The target was the phage terminase small subunit, P27 family, from Brochothrix thermosphacta.

Target sequence: MANNKKLLSATSKNYTKEEIESKQEIENKLHAFEKLDSNIKPPHYLDTMGKNEWNRVVPLLQDLPISNLDYHLIAQYCNWYSVWRKSWQDVKKNKATLIEENSSGIKTKKINPDFTVMEKATTQLMRISNELGMTISSRMRLVDVSEDEEDDPFA

Starting minibinder: SREEIVMMMILLMLIDDGPSPAEVTYKVDDDGELSITVDESGKDVSFEVSEKEVEYLQANGFDVERVKN

This is the structural model for those sequences.
């Protein structure tokens, strides 16, 4: 009886202030998730190819709800891209399957280990893109942007 | 899904290698071996794909030709 009256009265005024404070707290948490700094340096552990990919993709990620908290996830993406590209370069040279000949002249067909690494790296690139909240279209745009950069008039 | 992974891998190969898509042929044989051939270079890459993956590629605009051996 009295608790309901007190609750409604207190909740009416406190809910107004609590609602404002809750919205401000949410806004403060969103500001603490500052957008990814376009000048943020790649981690030192990335190789040259990974650092080049970092410098290419960080500007492209500015259009996504991605923050500085995603730093290590972006670094993982760049590292897997470097792994993928190195493996692809080897597969182009040595083909995706290898033919081995035993001492009897019998030929067997085996998967090139670099193709296996390449496929695993592709899986990781897709996983990380999903964790960054990218759609399939956004992931494909990361692949297609290198063509757009070739046609960029601001070269 | 593996269908998406296969498609992404092919797209990455095309962009990194630099051929126009019109110059690339995709053939799958009765054993499920997908061959990706760049006619100008003469180089190809082949690997095994499932029927589900072939259908996914075709639905996404890849002209995958079925061949018999």
């Amino acid at each position: 009886m009295a608790n309901n009256k007190k609750l409604l009265s207190a909740t009416s005024k406190n809910y107004t202030k609590e609602e404002i404070e809750s919205k401000q707290e949410i806004e403060n948490k969103l500001h603490a998730f500052e957008k990814l700094d376009s000048n943020i340096k790649p981690p030192h552990y990335l190789d040259t190819m990974g650092k080049n990919e970092w410098n290419r993709v960080v500007p492209l990620l500015q259009d996504l709800p991605i923050s500085n908290l995603d730093y290590h996830l972006i670094a993982q993406y760049c590292n897997w891209y470097s792994v993928w590209r190195k493996s692809w370069q080897d597969v182009k040279k040595n083909k995706a399957t290898l033919i081995e000949e035993n001492s009897s002249g019998i030929k067997t067909k085996k998967i090139n280990p670099d193709f296996t690494v390449m496929e695993k790296a592709t899986t990781q690139l897709m996983r990380i893109s999903n964790e960054l909240g990218m759609t399939i279209s956004s992931r494909m745009r990361l692949v297609d942007v290198s063509e757009d950069e070739e046609d960029d008039p601001f070269a | 899904s593996r269908e998406e992974i296969v498609m992404m891998m092919i797209l990455l190969m095309l962009i990194d290698d630099g051929p126009s898509p019109a110059e690339v042929t995709y053939k799958v044989d009765d054993d499920g071996e997908l061959s990706i051939t760049v006619d100008e270079s003469g180089k190809d890459v082949s690997f095994e794909v499932s029927e589900k993956e072939v259908e996914y590629l075709q639905a996404n605009g890849f002209d995958v030709e079925r061949v018999k051996n």

No experiment stands behind the structures or binding outcomes described here; all are computed predictions.

## Mutant 1: R2->F

R2, in the binder's first helix, formed a salt bridge with target E119. The R2->F mutant was predicted to bind far worse. It had no reliable placement on the target, perhaps because phenylalanine cannot replace the charge pairing.

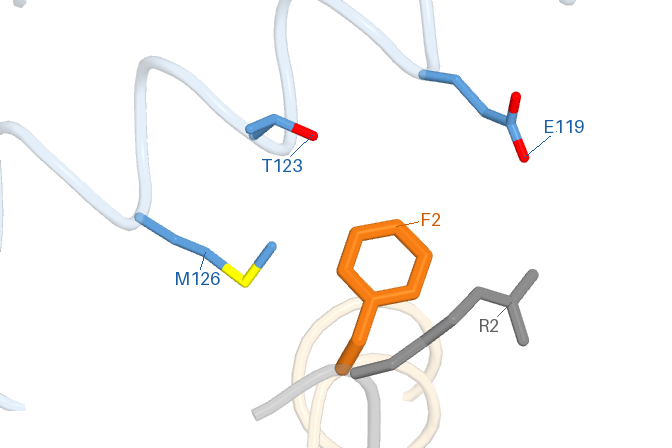
R2->F near target E119, T123 and M126, with the old side chain gray, the new one orange and target residues blue. Dashes in these pictures mark polar contacts in a single prediction; the text goes by what most predictions agree on, which may be fewer bonds.

## Mutant 2: I5->V

On the same helix, I5 rested against target T122 and T123. The computed outcome of I5->V was a gain in binding, making this the parent. V5 kept target T122 and exchanged T123 for M126, suggesting that a smaller branched side chain sat more comfortably against the target helix.

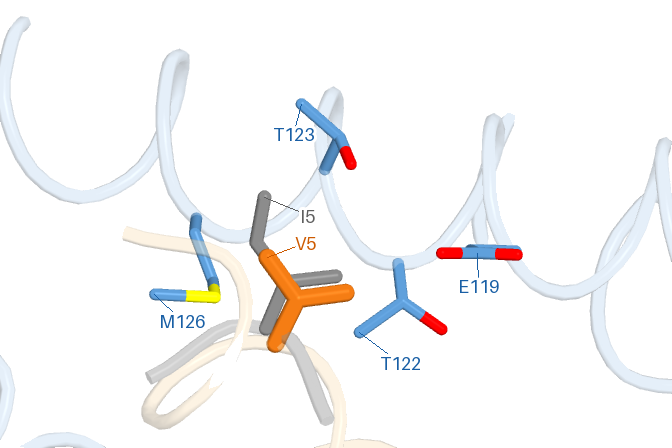
I5->V beside target T122, T123 and M126.

## Mutant 3: K43->A

K43 lay in a binder loop without lasting target contact. Predicted binding for K43->A was about level with the parent, which was retained. Alanine made no steady contact either, so the lysine probably contributed little.

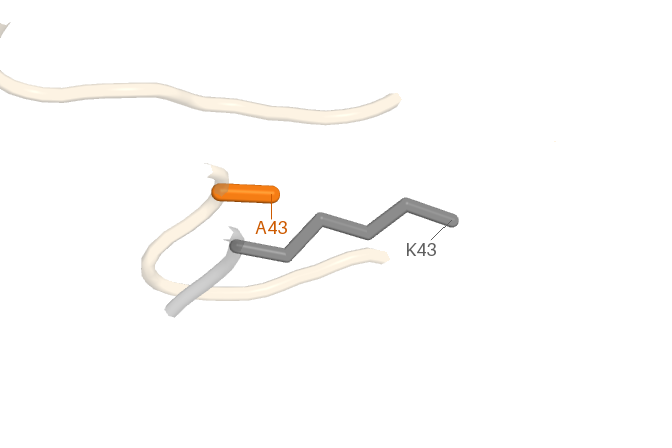
K43->A, with no target residue near enough to draw.

## Mutant 4: M9->F

Binder M9 nestled among target F115, M118, E119 and T122. With M9->F, the modelled interface was far worse. No trustworthy arrangement emerged; a rigid ring may not fit where flexible methionine did.

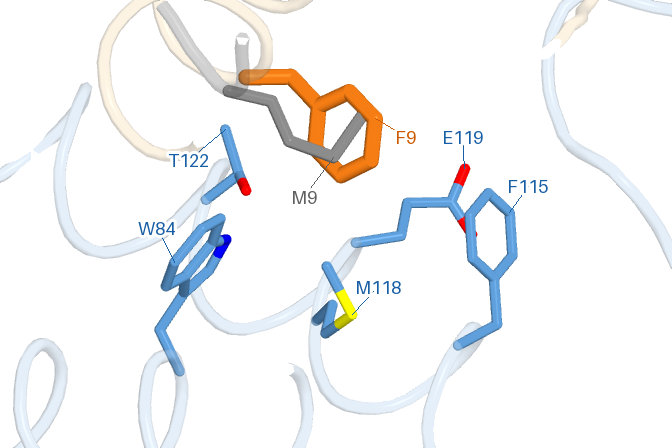
M9->F among target F115, M118, E119 and T122.

## Mutant 5: V45->E

V45, on the binder's third strand, leaned on target W88. V45->E brought a large predicted loss of binding. The binder's position became uncertain, plausibly because burying a carboxylate against tryptophan is costly.

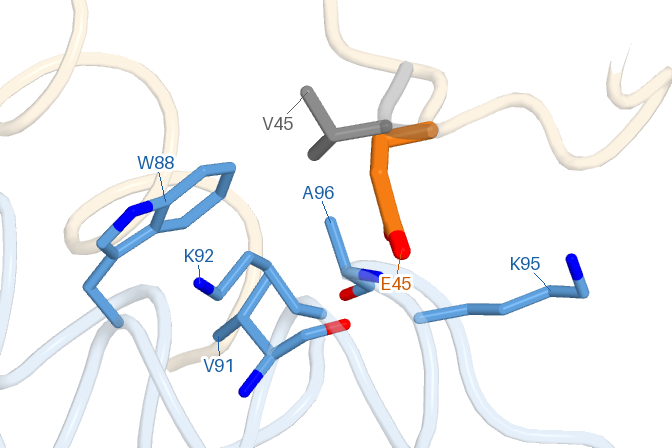
V45->E, overlaid on the parent's pose, near target W88, V91 and K92.

## Mutant 6: M13->W

M13, in the binder helix, touched target W88 and M118. Computed binding for M13->W fell far below the parent's. No dependable complex was found, and the bulky indole may have overcrowded this hydrophobic patch.

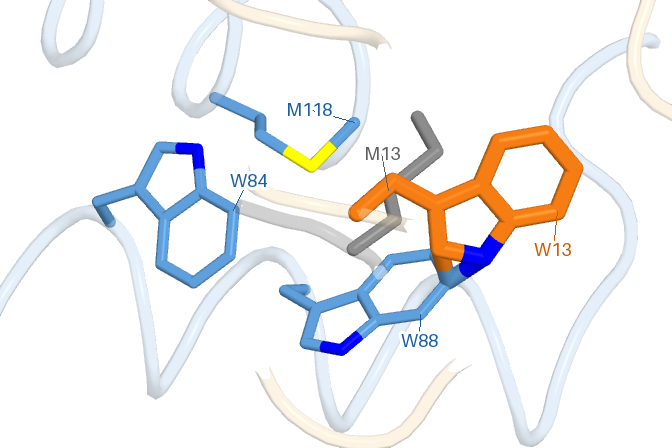
M13->W beside target W84, W88 and M118.

## Mutant 7: M8->E/M9->Y/L11->I

Along the binder helix, M8 touched target T122 and M126, M9 the patch around target M118, and L11 target M140. The M8->E/M9->Y/L11->I mutant was predicted to bind far worse. It could not be placed reliably. Charge at position 8 or a ring at 9 could have been responsible, but the effects were not separated.

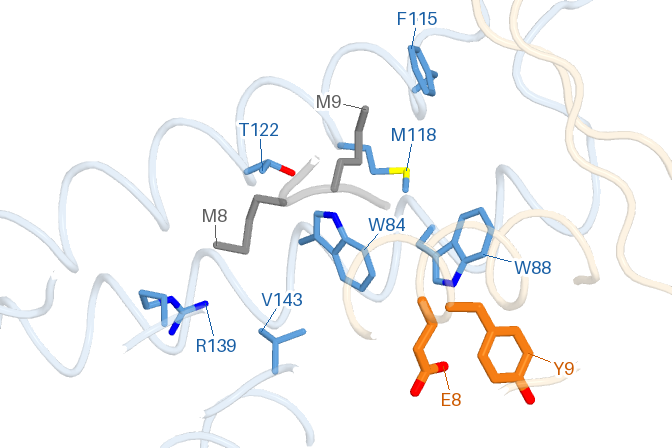
M8->E and M9->Y, overlaid on the parent's pose, near target F115, M118, T122 and R139.

## Mutant 8: V5->W

The parent's V5 contacted target T122 and M126. The modelled outcome of V5->W was a loss of binding. W5 lay against target E119, T122 and T123, hydrogen-bonding to T123. The binder shifted, bringing its L12, M13 and V38 against target Y81, W84 and W88, respectively. New contacts thus did not guarantee improvement: valine outranked both isoleucine and tryptophan, suggesting that small size mattered more.

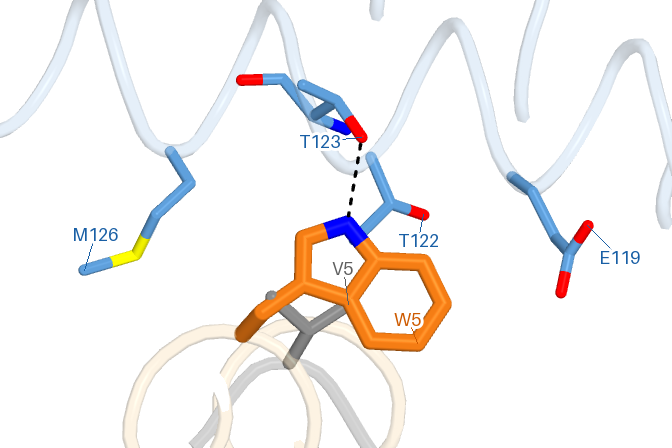
V5->W beside target E119, T122, T123 and M126.

## Mutant 9: M9->V/I15->Y/V45->F

Binder M9 occupied the patch around target M118, while I15 touched target V143 and V45 met target W88. For M9->V/I15->Y/V45->F, predicted binding dropped far below the parent's. No convincing placement remained. Valine may have been too short, or the rings too large, though no single mutation could be blamed.

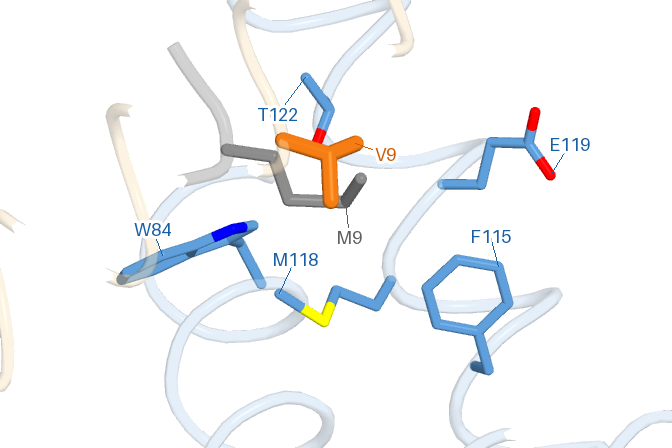
M9->V among target F115, M118, E119 and T122.

## Mutant 10: F47->L

F47, on the binder's third strand, lay against target F115. The F47->L mutant was computed to bind far worse. Its docking was uncertain, suggesting that leucine, although hydrophobic, lacked the reach or flat face needed there.

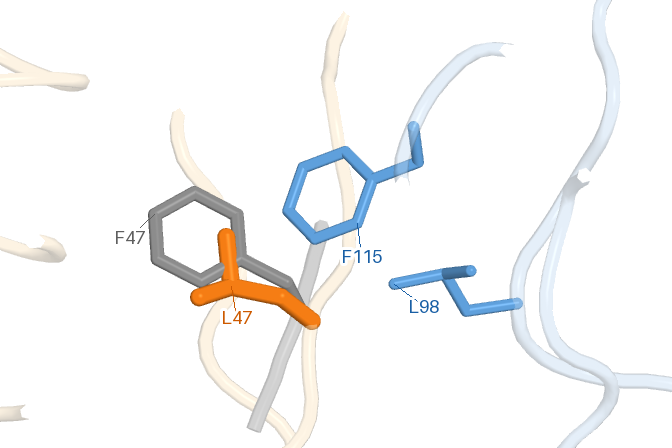
F47->L near target L98 and F115.

## Mutant 11: L11->I/M13->F/D16->Q

Binder L11 touched target M140, and M13 touched target W88 and M118. Binder D16 lay against target W84 and W88, hydrogen-bonded to W88 and formed salt bridges with R85 and K92. L11->I/M13->F/D16->Q produced a large loss in predicted binding. No reliable complex emerged. Removing the aspartate's charge was a plausible cause, but the other mutations could also have hurt.

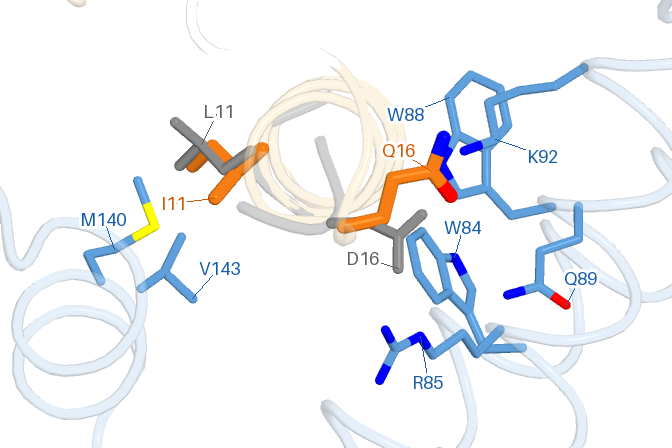
D16->Q and L11->I, overlaid on the parent's pose, near target R85, W88, K92 and M140.

## Mutant 12: R2->L/E4->F/D17->E

Binder R2 paired with target E119, E4 grazed target M126, and D17 paired with target K92. Modelled binding for R2->L/E4->F/D17->E was far weaker than the parent's. The binder had no well-defined position. Losing R2 may have sufficed, as with R2->F, so little could be concluded about the other mutations.

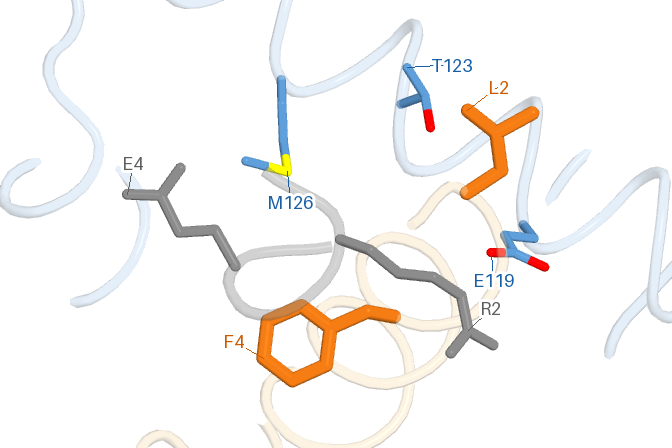
R2->L and E4->F, overlaid on the parent's pose, near target E119, T123 and M126.

## Mutant 13: D16->Y

Binder D16 bridged target R85 and K92 while contacting W84 and W88. The D16->Y mutant was predicted to bind worse. The binder moved, and Y16 rested on target Y81, W84 and R85. Aromatic packing apparently did not repay the lost salt bridges and hydrogen bond.

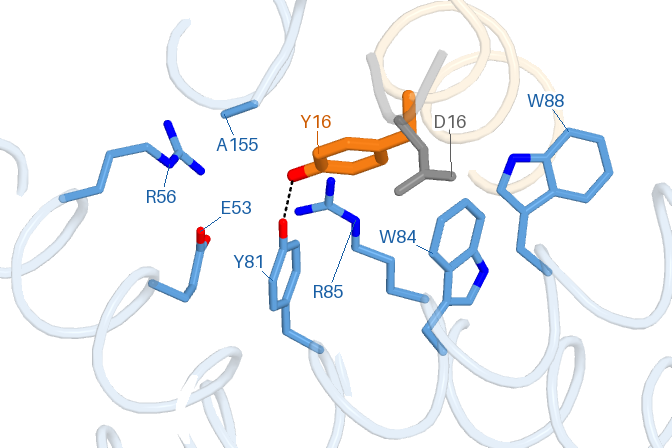
D16->Y among target Y81, W84, R85 and W88.

## Mutant 14: I15->E

I15, late in the binder helix, touched V143 in a target loop. The computed outcome of I15->E was a gain in binding, and this mutant became the parent. In a shifted pose, E15 formed salt bridges with target R56 and R141 and lay against R141, while binder E4 settled onto target M126. An acid probably suited this position because target arginines were within reach.

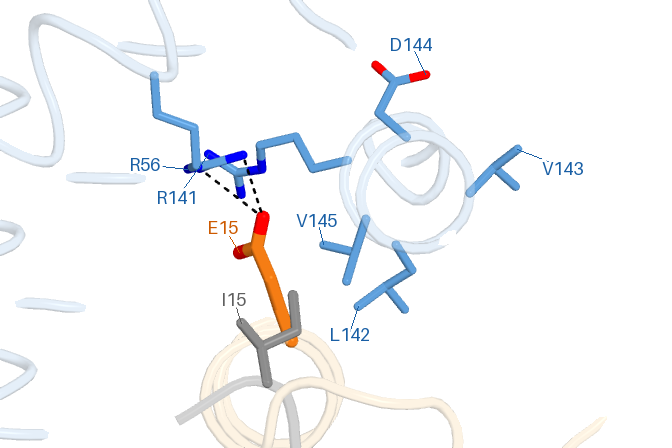
I15->E near target R56, R141 and V143.

## Mutant 15: E4->P/L12->M/P19->L

In the parent's helix, E4 touched target M126 and L12 touched target W84; P19, in a binder loop, had no stable contact. Predicted binding for E4->P/L12->M/P19->L rose far above the parent's, and all three mutations were carried forward.

M12 reached target Y81, W84, L125 and M140, whereas P4 only brushed target M126 and L19 made no lasting contact. Binder R2 added packing against target E119, and E15 traded target R56 and R141 for a salt bridge with R139. Methionine may have filled the hydrophobic pocket more fully, but no mutant isolated its contribution.

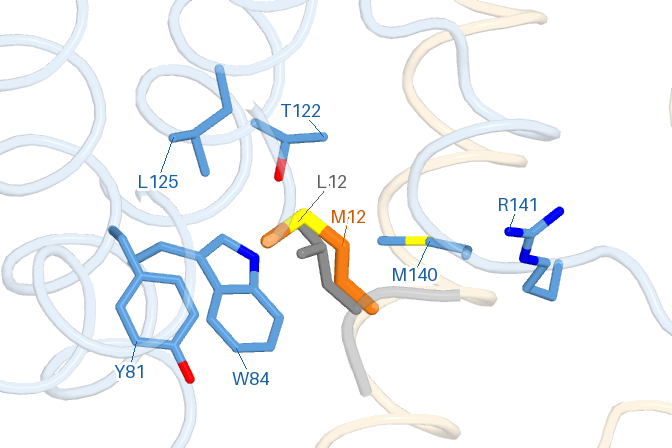
L12->M among target Y81, W84, L125 and M140.

## Mutant 16: K43->F

Binder K43 still had no steady partner on the target. The K43->F mutant was predicted to bind about as well as the parent and was not kept. F43 reached target W88 without evident benefit. Together with K43->A, this suggested a tolerant loop position.

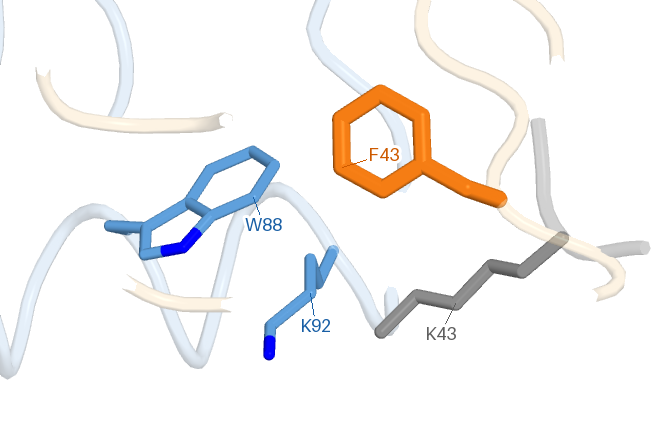
K43->F near target W88 and K92.

## The best design and what the target wants

The best design was mutant 15, carrying E4->P/I5->V/L12->M/I15->E/P19->L, and it was predicted to bind far better than the start, with a confidently modelled interface.

Final sequence: SREPVVMMMILMMLEDDGLSPAEVTYKVDDDGELSITVDESGKDVSFEVSEKEVEYLQANGFDVERVKN

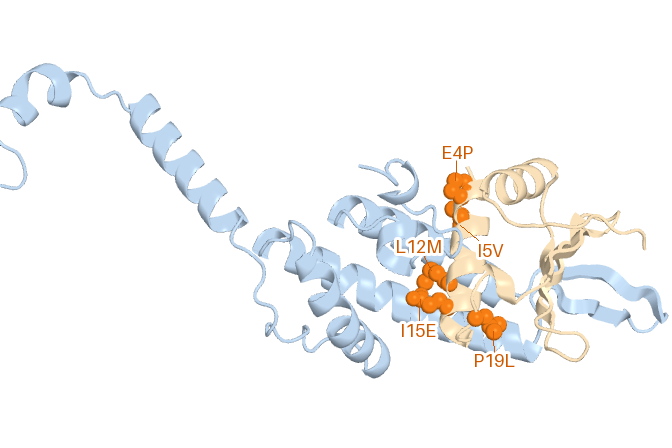
The final complex, with the target pale blue, the binder pale orange and side chains differing from the start as orange spheres.

The predictions favored a binder helix with a flexible hydrophobic face. Its M9 and M13 met the target surface around W88, F115 and M118, while its M8, L11 and M12 gathered around target M140, with M12 also reaching target Y81 and W84. Small V5 suited target T122 and M126. From the binder's strand, nonpolar V45 covered target W88 and aromatic F47 met target F115.

Around that core, the predictions favored complementary charges: binder R2 with target E119, E15 with target R139, D16 with target R85 and K92, and D17 with target K92. Binder E48 also paired with target K109, though it was never varied.

They argued against aromatic residues at binder positions 2, 5, 9, 13 and 16, an acid at 45, and trading the ring at 47 for leucine. Changes at position 43 offered little either way.